The target is the RNA-binding domain of transcription termination factor Rho from Helicobacter pylori.

Target sequence: YILFTGILEIMPDGYGFLRGFDGSFSDGHNDTYVSPSQIRRFALRNGDIVTGQVRSPKDQEKYYALLKIEAINYLP

The binder is a helical miniprotein of 87 residues.

Starting sequence: MEEFDRLIRKGRRRFKGNAVMQALAAVIVVHKFAAQSDDPEDKAVMREELEEAIRLVRNSPAKSPSDTPRIRRLAIEQHEALIRALQ

Predicted starting complex, target first:
Amino acid sequence: YILFTGILEIMPDGYGFLRGFDGSFSDGHNDTYVSPSQIRRFALRNGDIVTGQVRSPKDQEKYYALLKIEAINYLP
Amino acid sequence: MEEFDRLIRKGRRRFKGNAVMQALAAVIVVHKFAAQSDDPEDKAVMREELEEAIRLVRNSPAKSPSDTPRIRRLAIEQHEALIRALQ
Repeated sequence: YILFTGILEIMPDGYGFLRGFDGSFSDGHNDTYVSPSQIRRFALRNGDIVTGQVRSPKDQEKYYALLKIEAINYLP
Repeated sequence: MEEFDRLIRKGRRRFKGNAVMQALAAVIVVHKFAAQSDDPEDKAVMREELEEAIRLVRNSPAKSPSDTPRIRRLAIEQHEALIRALQ
């Protein structure tokens, strides 16, 4: 896995993305998908800074996927 | 500190037009570099960046649906905590 830190932006449909800006983030393809169930379970909000374990997209997936949350706003 | 400046600029470009997202990106950059240096001059540069980000958030109109009063308070609180840690 890869450790990544990004800024959560929650979409109108209830899922979210961890937005990054370091590395190759010029087109947004390296954003990390965050599921609605993860958002509910951890009480995540727009603007939370989330550090977590991520994996690269599988075949035909567009985004990285969040596997495990390690910290929210630098708190474990 | 040249890499610090580069990453600050990258966050500014990525979130152009969104002062709160730019400020949150600055928090990420400061956390990265604050863990790597205890140099007082580096700390002063980081504190000034955080203070400027707070001023911009407080003085910028919301231009994005995600830019709410709640996210702005969160961003300001995170910057103030980092400024205290960089004393």

The site spans strands of the target bearing T5, I7, E9, R19, G47 and I49, and loops bearing F21, D22, R45, N46, N73 and Y74. The binder meets it with helices 1, 2 and 4. All structures and binding outcomes here are computed predictions, and none comes from an experiment. Each trial makes substitutions in the template, meaning the best design so far.

## Trial 1

Is the combination E48Q, K63R and R70Q neutral for predicted binding?

Result: Yes, neutral. On helix 4, binder R70 lies against the similarly positive target R45, while Q70 only grazes it. Relief from repulsion may offset the lost packing. Binder positions 48 and 63 have no lasting contact with the target, and the template stays.

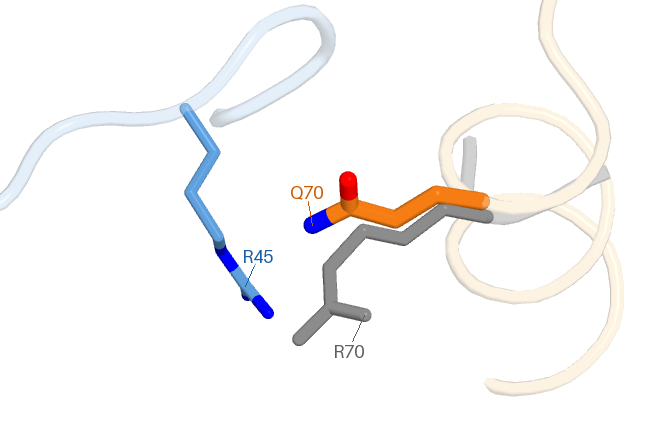
R70Q beside target R45, with the old side chain gray, the new one orange and target residues blue. The close-ups each come from a single predicted structure, whose polar contacts are dashed; the description keeps to bonds found in a majority of the models.

## Trial 2

Is a variant with R14H, F15V, I28S and R70Q expected to bind better or worse than the template?

Result: Far worse, and it cannot be placed reliably on the target. In the template, binder R14 forms a salt bridge with target D31, while F15 and I28 both cover target I7 and F21. Smaller or more polar replacements probably dismantle this patch, though no single substitution can be blamed.

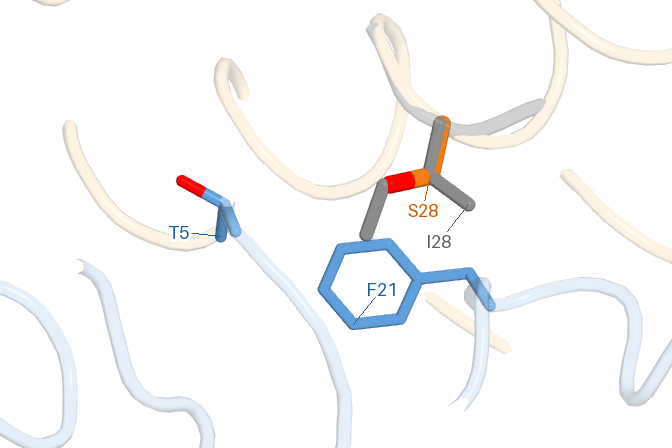
I28S near target T5 and F21, with the old binder laid onto the new pose.

## Trial 3

Is modelled complex formation favoured or disfavoured by R12K, H31R, E52A and I71V?

Result: Favoured, and all four enter the template. On helix 2, binder R31 rests on target Y74 as histidine did. On helix 4, the shorter V71 keeps target N46 but gives up G47, which binder L74 now touches. Positions 12 and 52 make no steady contact. Helix 4 may settle more comfortably, but the credit belongs to the group.

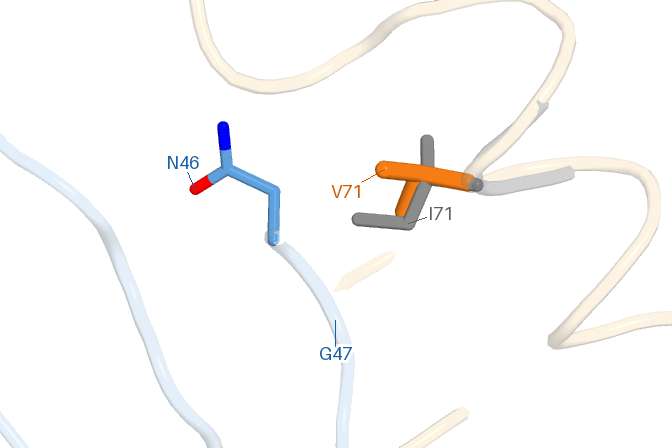
I71V beside target N46 and G47.

## Trial 4

Should the variant with R31H, E41A and E80Q be considered a predicted downgrade?

Result: No, essentially a lateral move, so the template stays. Histidine and arginine at binder position 31 both lie against target Y74, suggesting that either flat group suits the ring. Positions 41 and 80 do not engage the target.

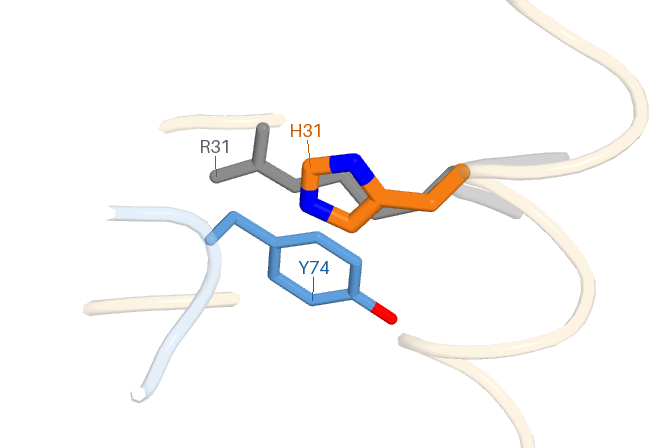
R31H beside target Y74.

## Trial 5

Is the variant with L24F, I28V and R31H predicted to be worse at binding?

Result: Yes, far worse. All three lie on helix 2. Binder F24 still meets target I7 and G47, and H31 still meets Y74, but V28 loses target T5 and G6. Since H31 is tolerated in trial 4, the likelier causes are the bulkier ring at 24 or the shorter branch at 28.

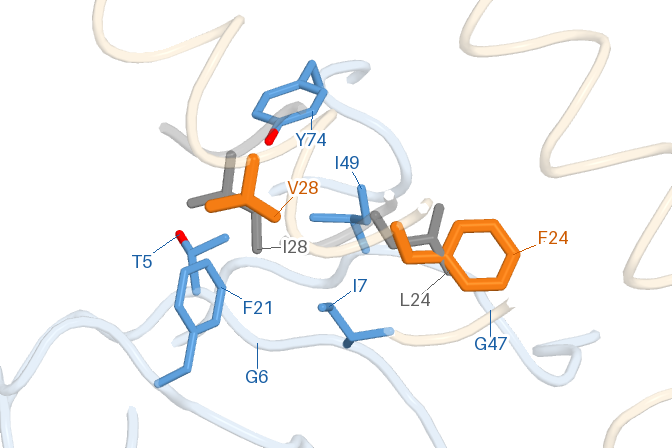
I28V and L24F among target T5, G6, I7, F21, G47, I49 and Y74.

## Trial 6

If R9E, M21F and R31H were the only differences from the template, would computed binding remain the same?

Result: No, it would fall sharply, and the binder adopts a different pose. On helix 2, binder M21 touches target I7, E9 and R19, whereas its replacement meets target T5 and F21. Binder position 31 loses target Y74. The charge reversal at position 9 involves no steady contact, so its role is unclear.

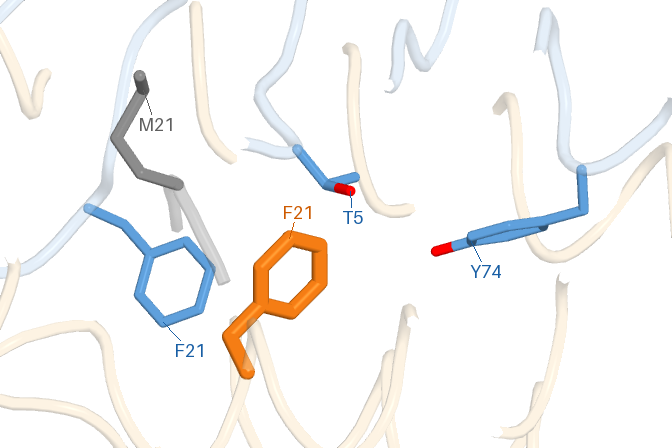
M21F with target T5, F21 and Y74, the old binder overlaid on the new pose.

## Trial 7

Is the pair L24F and I28V neutral as far as predicted binding goes?

Result: No, it is strongly detrimental, even without R31H. Binder F24 adds a contact with target N46, but V28 again loses target T5 and G6, and binder V27 leaves target I49. A rigid ring may keep helix 2 from lying close to the strands, although the two substitutions are not separated here.

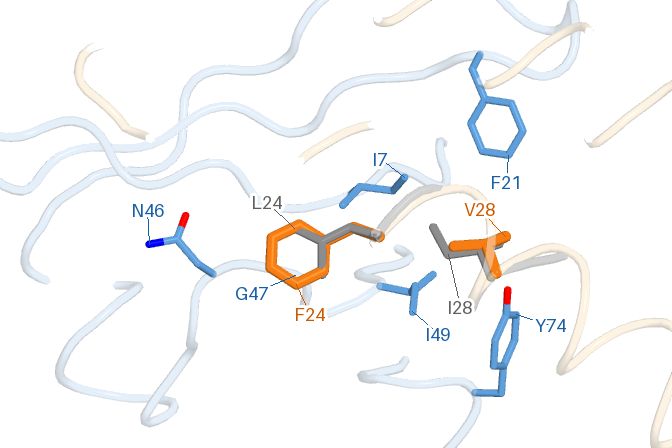
I28V and L24F with target I7, F21, N46, G47, I49 and Y74, the old binder overlaid on the new pose.

## Trial 8

With M21F and R31H, is the binder expected to hold the target better or worse?

Result: Worse; predicted binding drops. The new ring keeps target I7 and E9 and trades R19 for G47, while binder H31 stays on target Y74. Hydrogen bonds from binder K10 to the target D22 backbone and from binder S66 to target E9 disappear, which may contribute. The milder loss than in trial 6 suggests that R9E does harm there.

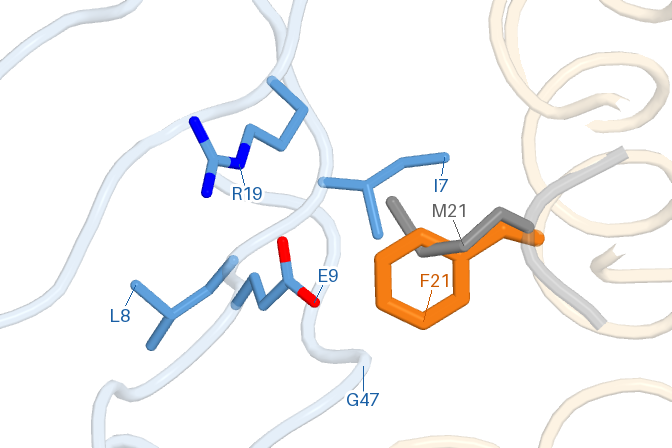
M21F among target I7, L8, E9, R19 and G47.

## Trial 9

Do V20A, M21F, R70Q and L74Q favour or disfavour the modelled complex?

Result: They slightly disfavour it. Binder Q70 hydrogen-bonds to the target N46 backbone, and Q74 replaces leucine packing with hydrogen bonds to target R45, D48 and the G47 backbone. Binder F21 touches target I7, L8, E9 and G47, while position 20 makes no steady contact. The new bonds may not repay the cost of stripping water from polar groups.

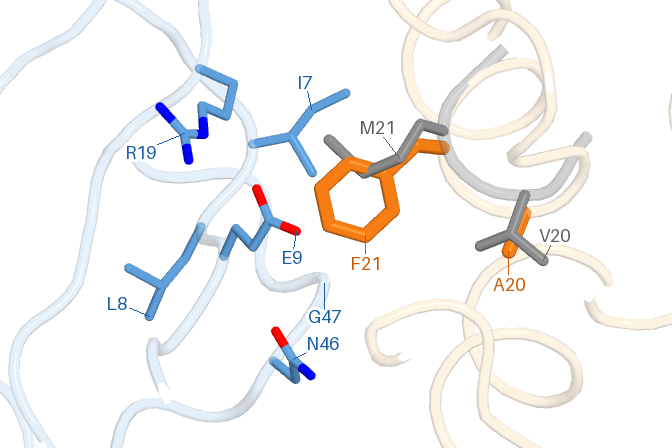
M21F and V20A with target I7, L8, E9, R19, N46 and G47.

## Trial 10

Does the variant with K10V, R14I, S66F and V71T count as a predicted downgrade?

Result: Yes, a large one. On helix 1, V10 loses lysine's hydrogen bond to the target D22 backbone, and I14 loses arginine's bonds to target D31 and the G20 backbone. In the binder loop, F66 lies against target E9, N46 and G47 but cannot keep serine's hydrogen bond to E9. Binder T71 retains target N46. Removing these polar links together plausibly explains the drop.

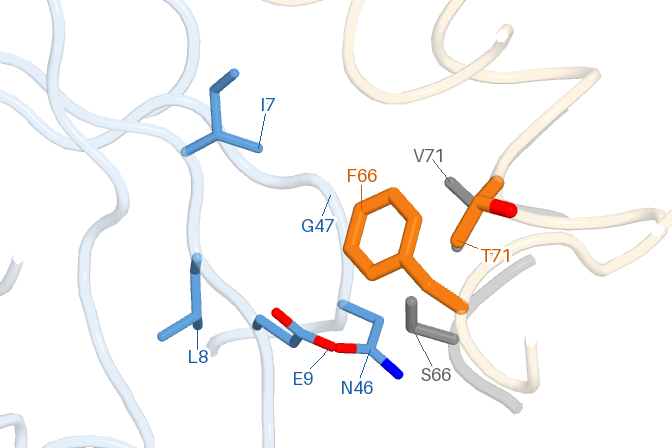
S66F and V71T with target I7, L8, E9, N46 and G47.

## Trial 11

Is the variant with M21F and H79N computed to bind worse than the template?

Result: No, slightly better, and both substitutions are carried forward. Binder F21 covers target I7 and E9 without methionine's contact to R19, and binder L24 gains target I49. Position 79, on helix 4, has no lasting contact. Similar packing appears in the less successful trials 8 and 9, so the contacts do not explain the gain.

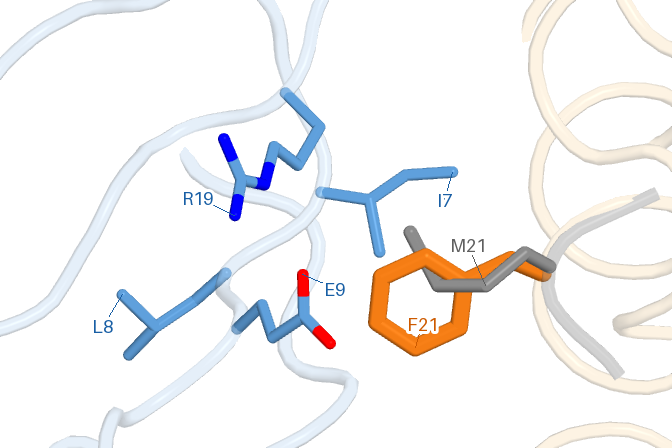
M21F beside target I7, L8, E9 and R19.

## Trial 12

If only I28V, R31H and V71T differed from the template, would predicted binding stay the same?

Result: Yes, about the same, and the template stays. Binder V28 loses target I7 but holds T5, F21 and I49. Binder H31 and T71 keep target Y74 and N46, respectively. Tolerance of valine points to L24F as the main problem in trials 5 and 7, though the template has since changed.

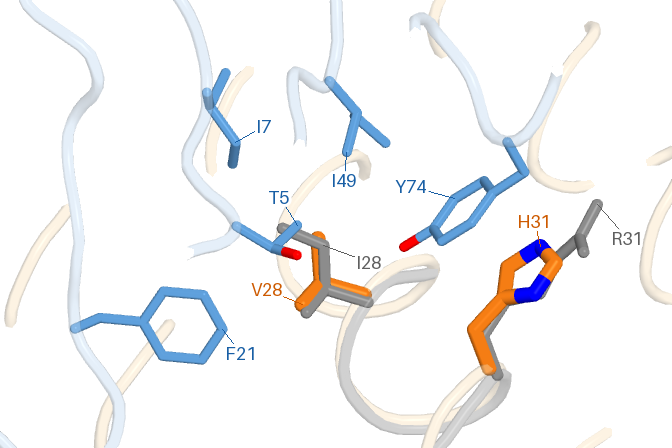
I28V and R31H with target T5, I7, F21, I49 and Y74.

## Trial 13

Are R13K, E48Q, L56F and R70Q together neutral for modelled binding?

Result: Yes, neutral, and none is kept. Binder Q70 gives up the contact with target R45, and the other positions have none to lose. As in trial 1, this pairing of arginines appears dispensable.

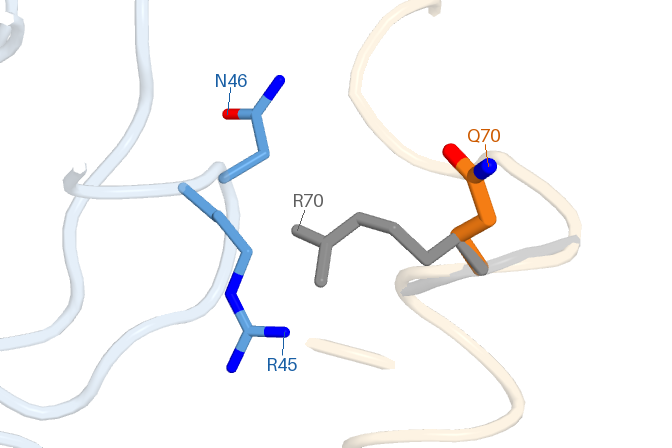
R70Q near target R45 and N46.

## Trial 14

Is a variant with E41A, E48Q and E49A expected to bind better or worse?

Result: Slightly better, and it becomes the template. None of these helix 3 positions steadily touches the target before or after, and binder S66 loses its packing against target E9. The contacts offer no explanation, though removing three negative charges could act indirectly.

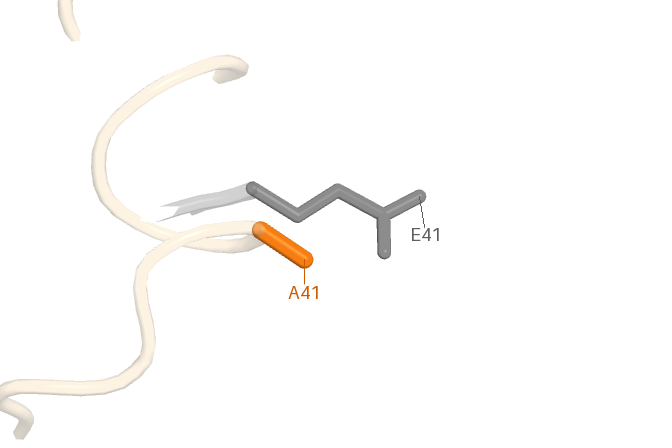
E41A, with no target residue close enough to draw.

## Trial 15

Is predicted complex formation favoured or disfavoured by R31H and S66T?

Result: Neither, so the template stands. Binder S66 only brushes target E9 and N46, whereas T66, with its extra methyl group, settles against E9. Binder H31 keeps target Y74. A salt bridge also appears between binder R70 and target D48, showing that added contacts need not bring a net gain.

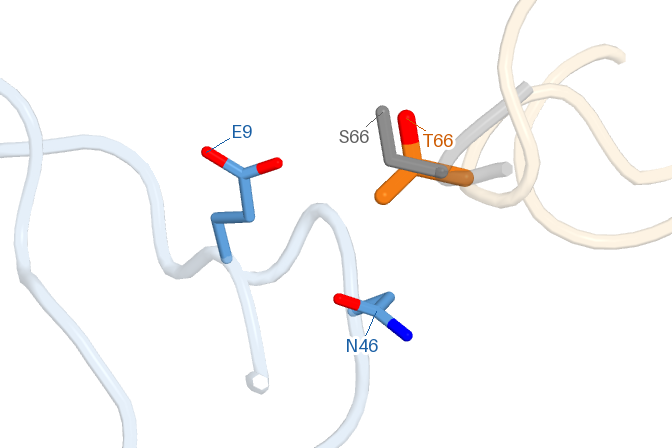
S66T beside target E9 and N46.

## Trial 16

Should R31H with Q78R be considered a downgrade in computed binding?

Result: Yes, a slight one. On helix 4, R78 keeps glutamine's hydrogen bond to target N73 and adds a salt bridge to D48 and a hydrogen bond to the G47 backbone. Binder H31 stays on target Y74, but binder L24 loses target I49. The cost of immobilising and dehydrating a long charged side chain may outweigh its new bonds.

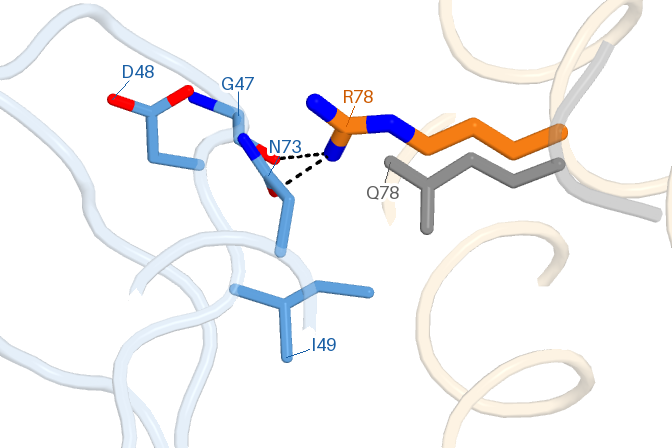
Q78R with target G47, D48, I49 and N73.

## What the target wants

The best design comes from trial 14 and is predicted to bind far better than the start, with a confidently modelled interface. It carries R12K, M21F, H31R, E41A, E48Q, E49A, E52A, I71V and H79N.

Final sequence: MEEFDRLIRKGKRRFKGNAVFQALAAVIVVRKFAAQSDDPADKAVMRQALEAAIRLVRNSPAKSPSDTPRVRRLAIEQNEALIRALQ

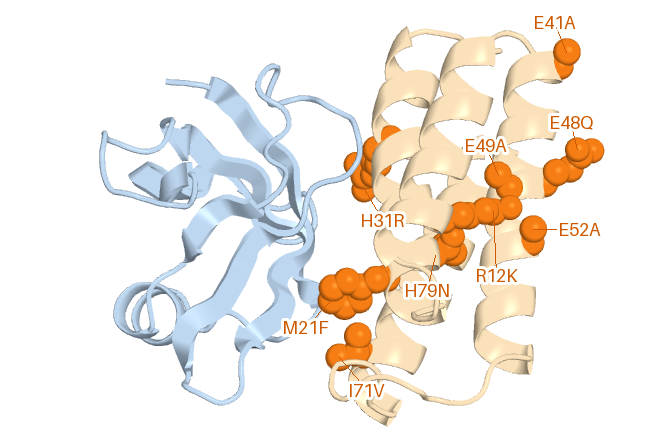
The final complex, with the target pale blue, the binder pale orange and side chains that differ from the start as orange spheres.

The predictions favour a hydrophobic centre, with binder F15, L24, A25, V27, I28 and V29 covering target I7, F21 and I49. Leucine appears to suit position 24, and isoleucine suits 28, where valine can be tolerated. Binder position 21 takes methionine or phenylalanine, with the ring's success depending on accompanying substitutions.

Around this centre, the favoured designs keep binder R14 paired with target D31, arginine or histidine at 31 against target Y74, a small branched residue at 71 against target N46, and Q78 bonded to target N73. Position 70 accepts arginine or glutamine, and a less acidic helix 3 is slightly favoured.

The predictions argue against combinations that put a ring at binder position 24, shrink 15 and 28 together, or strip the polar links from helix 1. Extra polar bonds from positions 74 and 78 bring no predicted advantage in the combinations tried.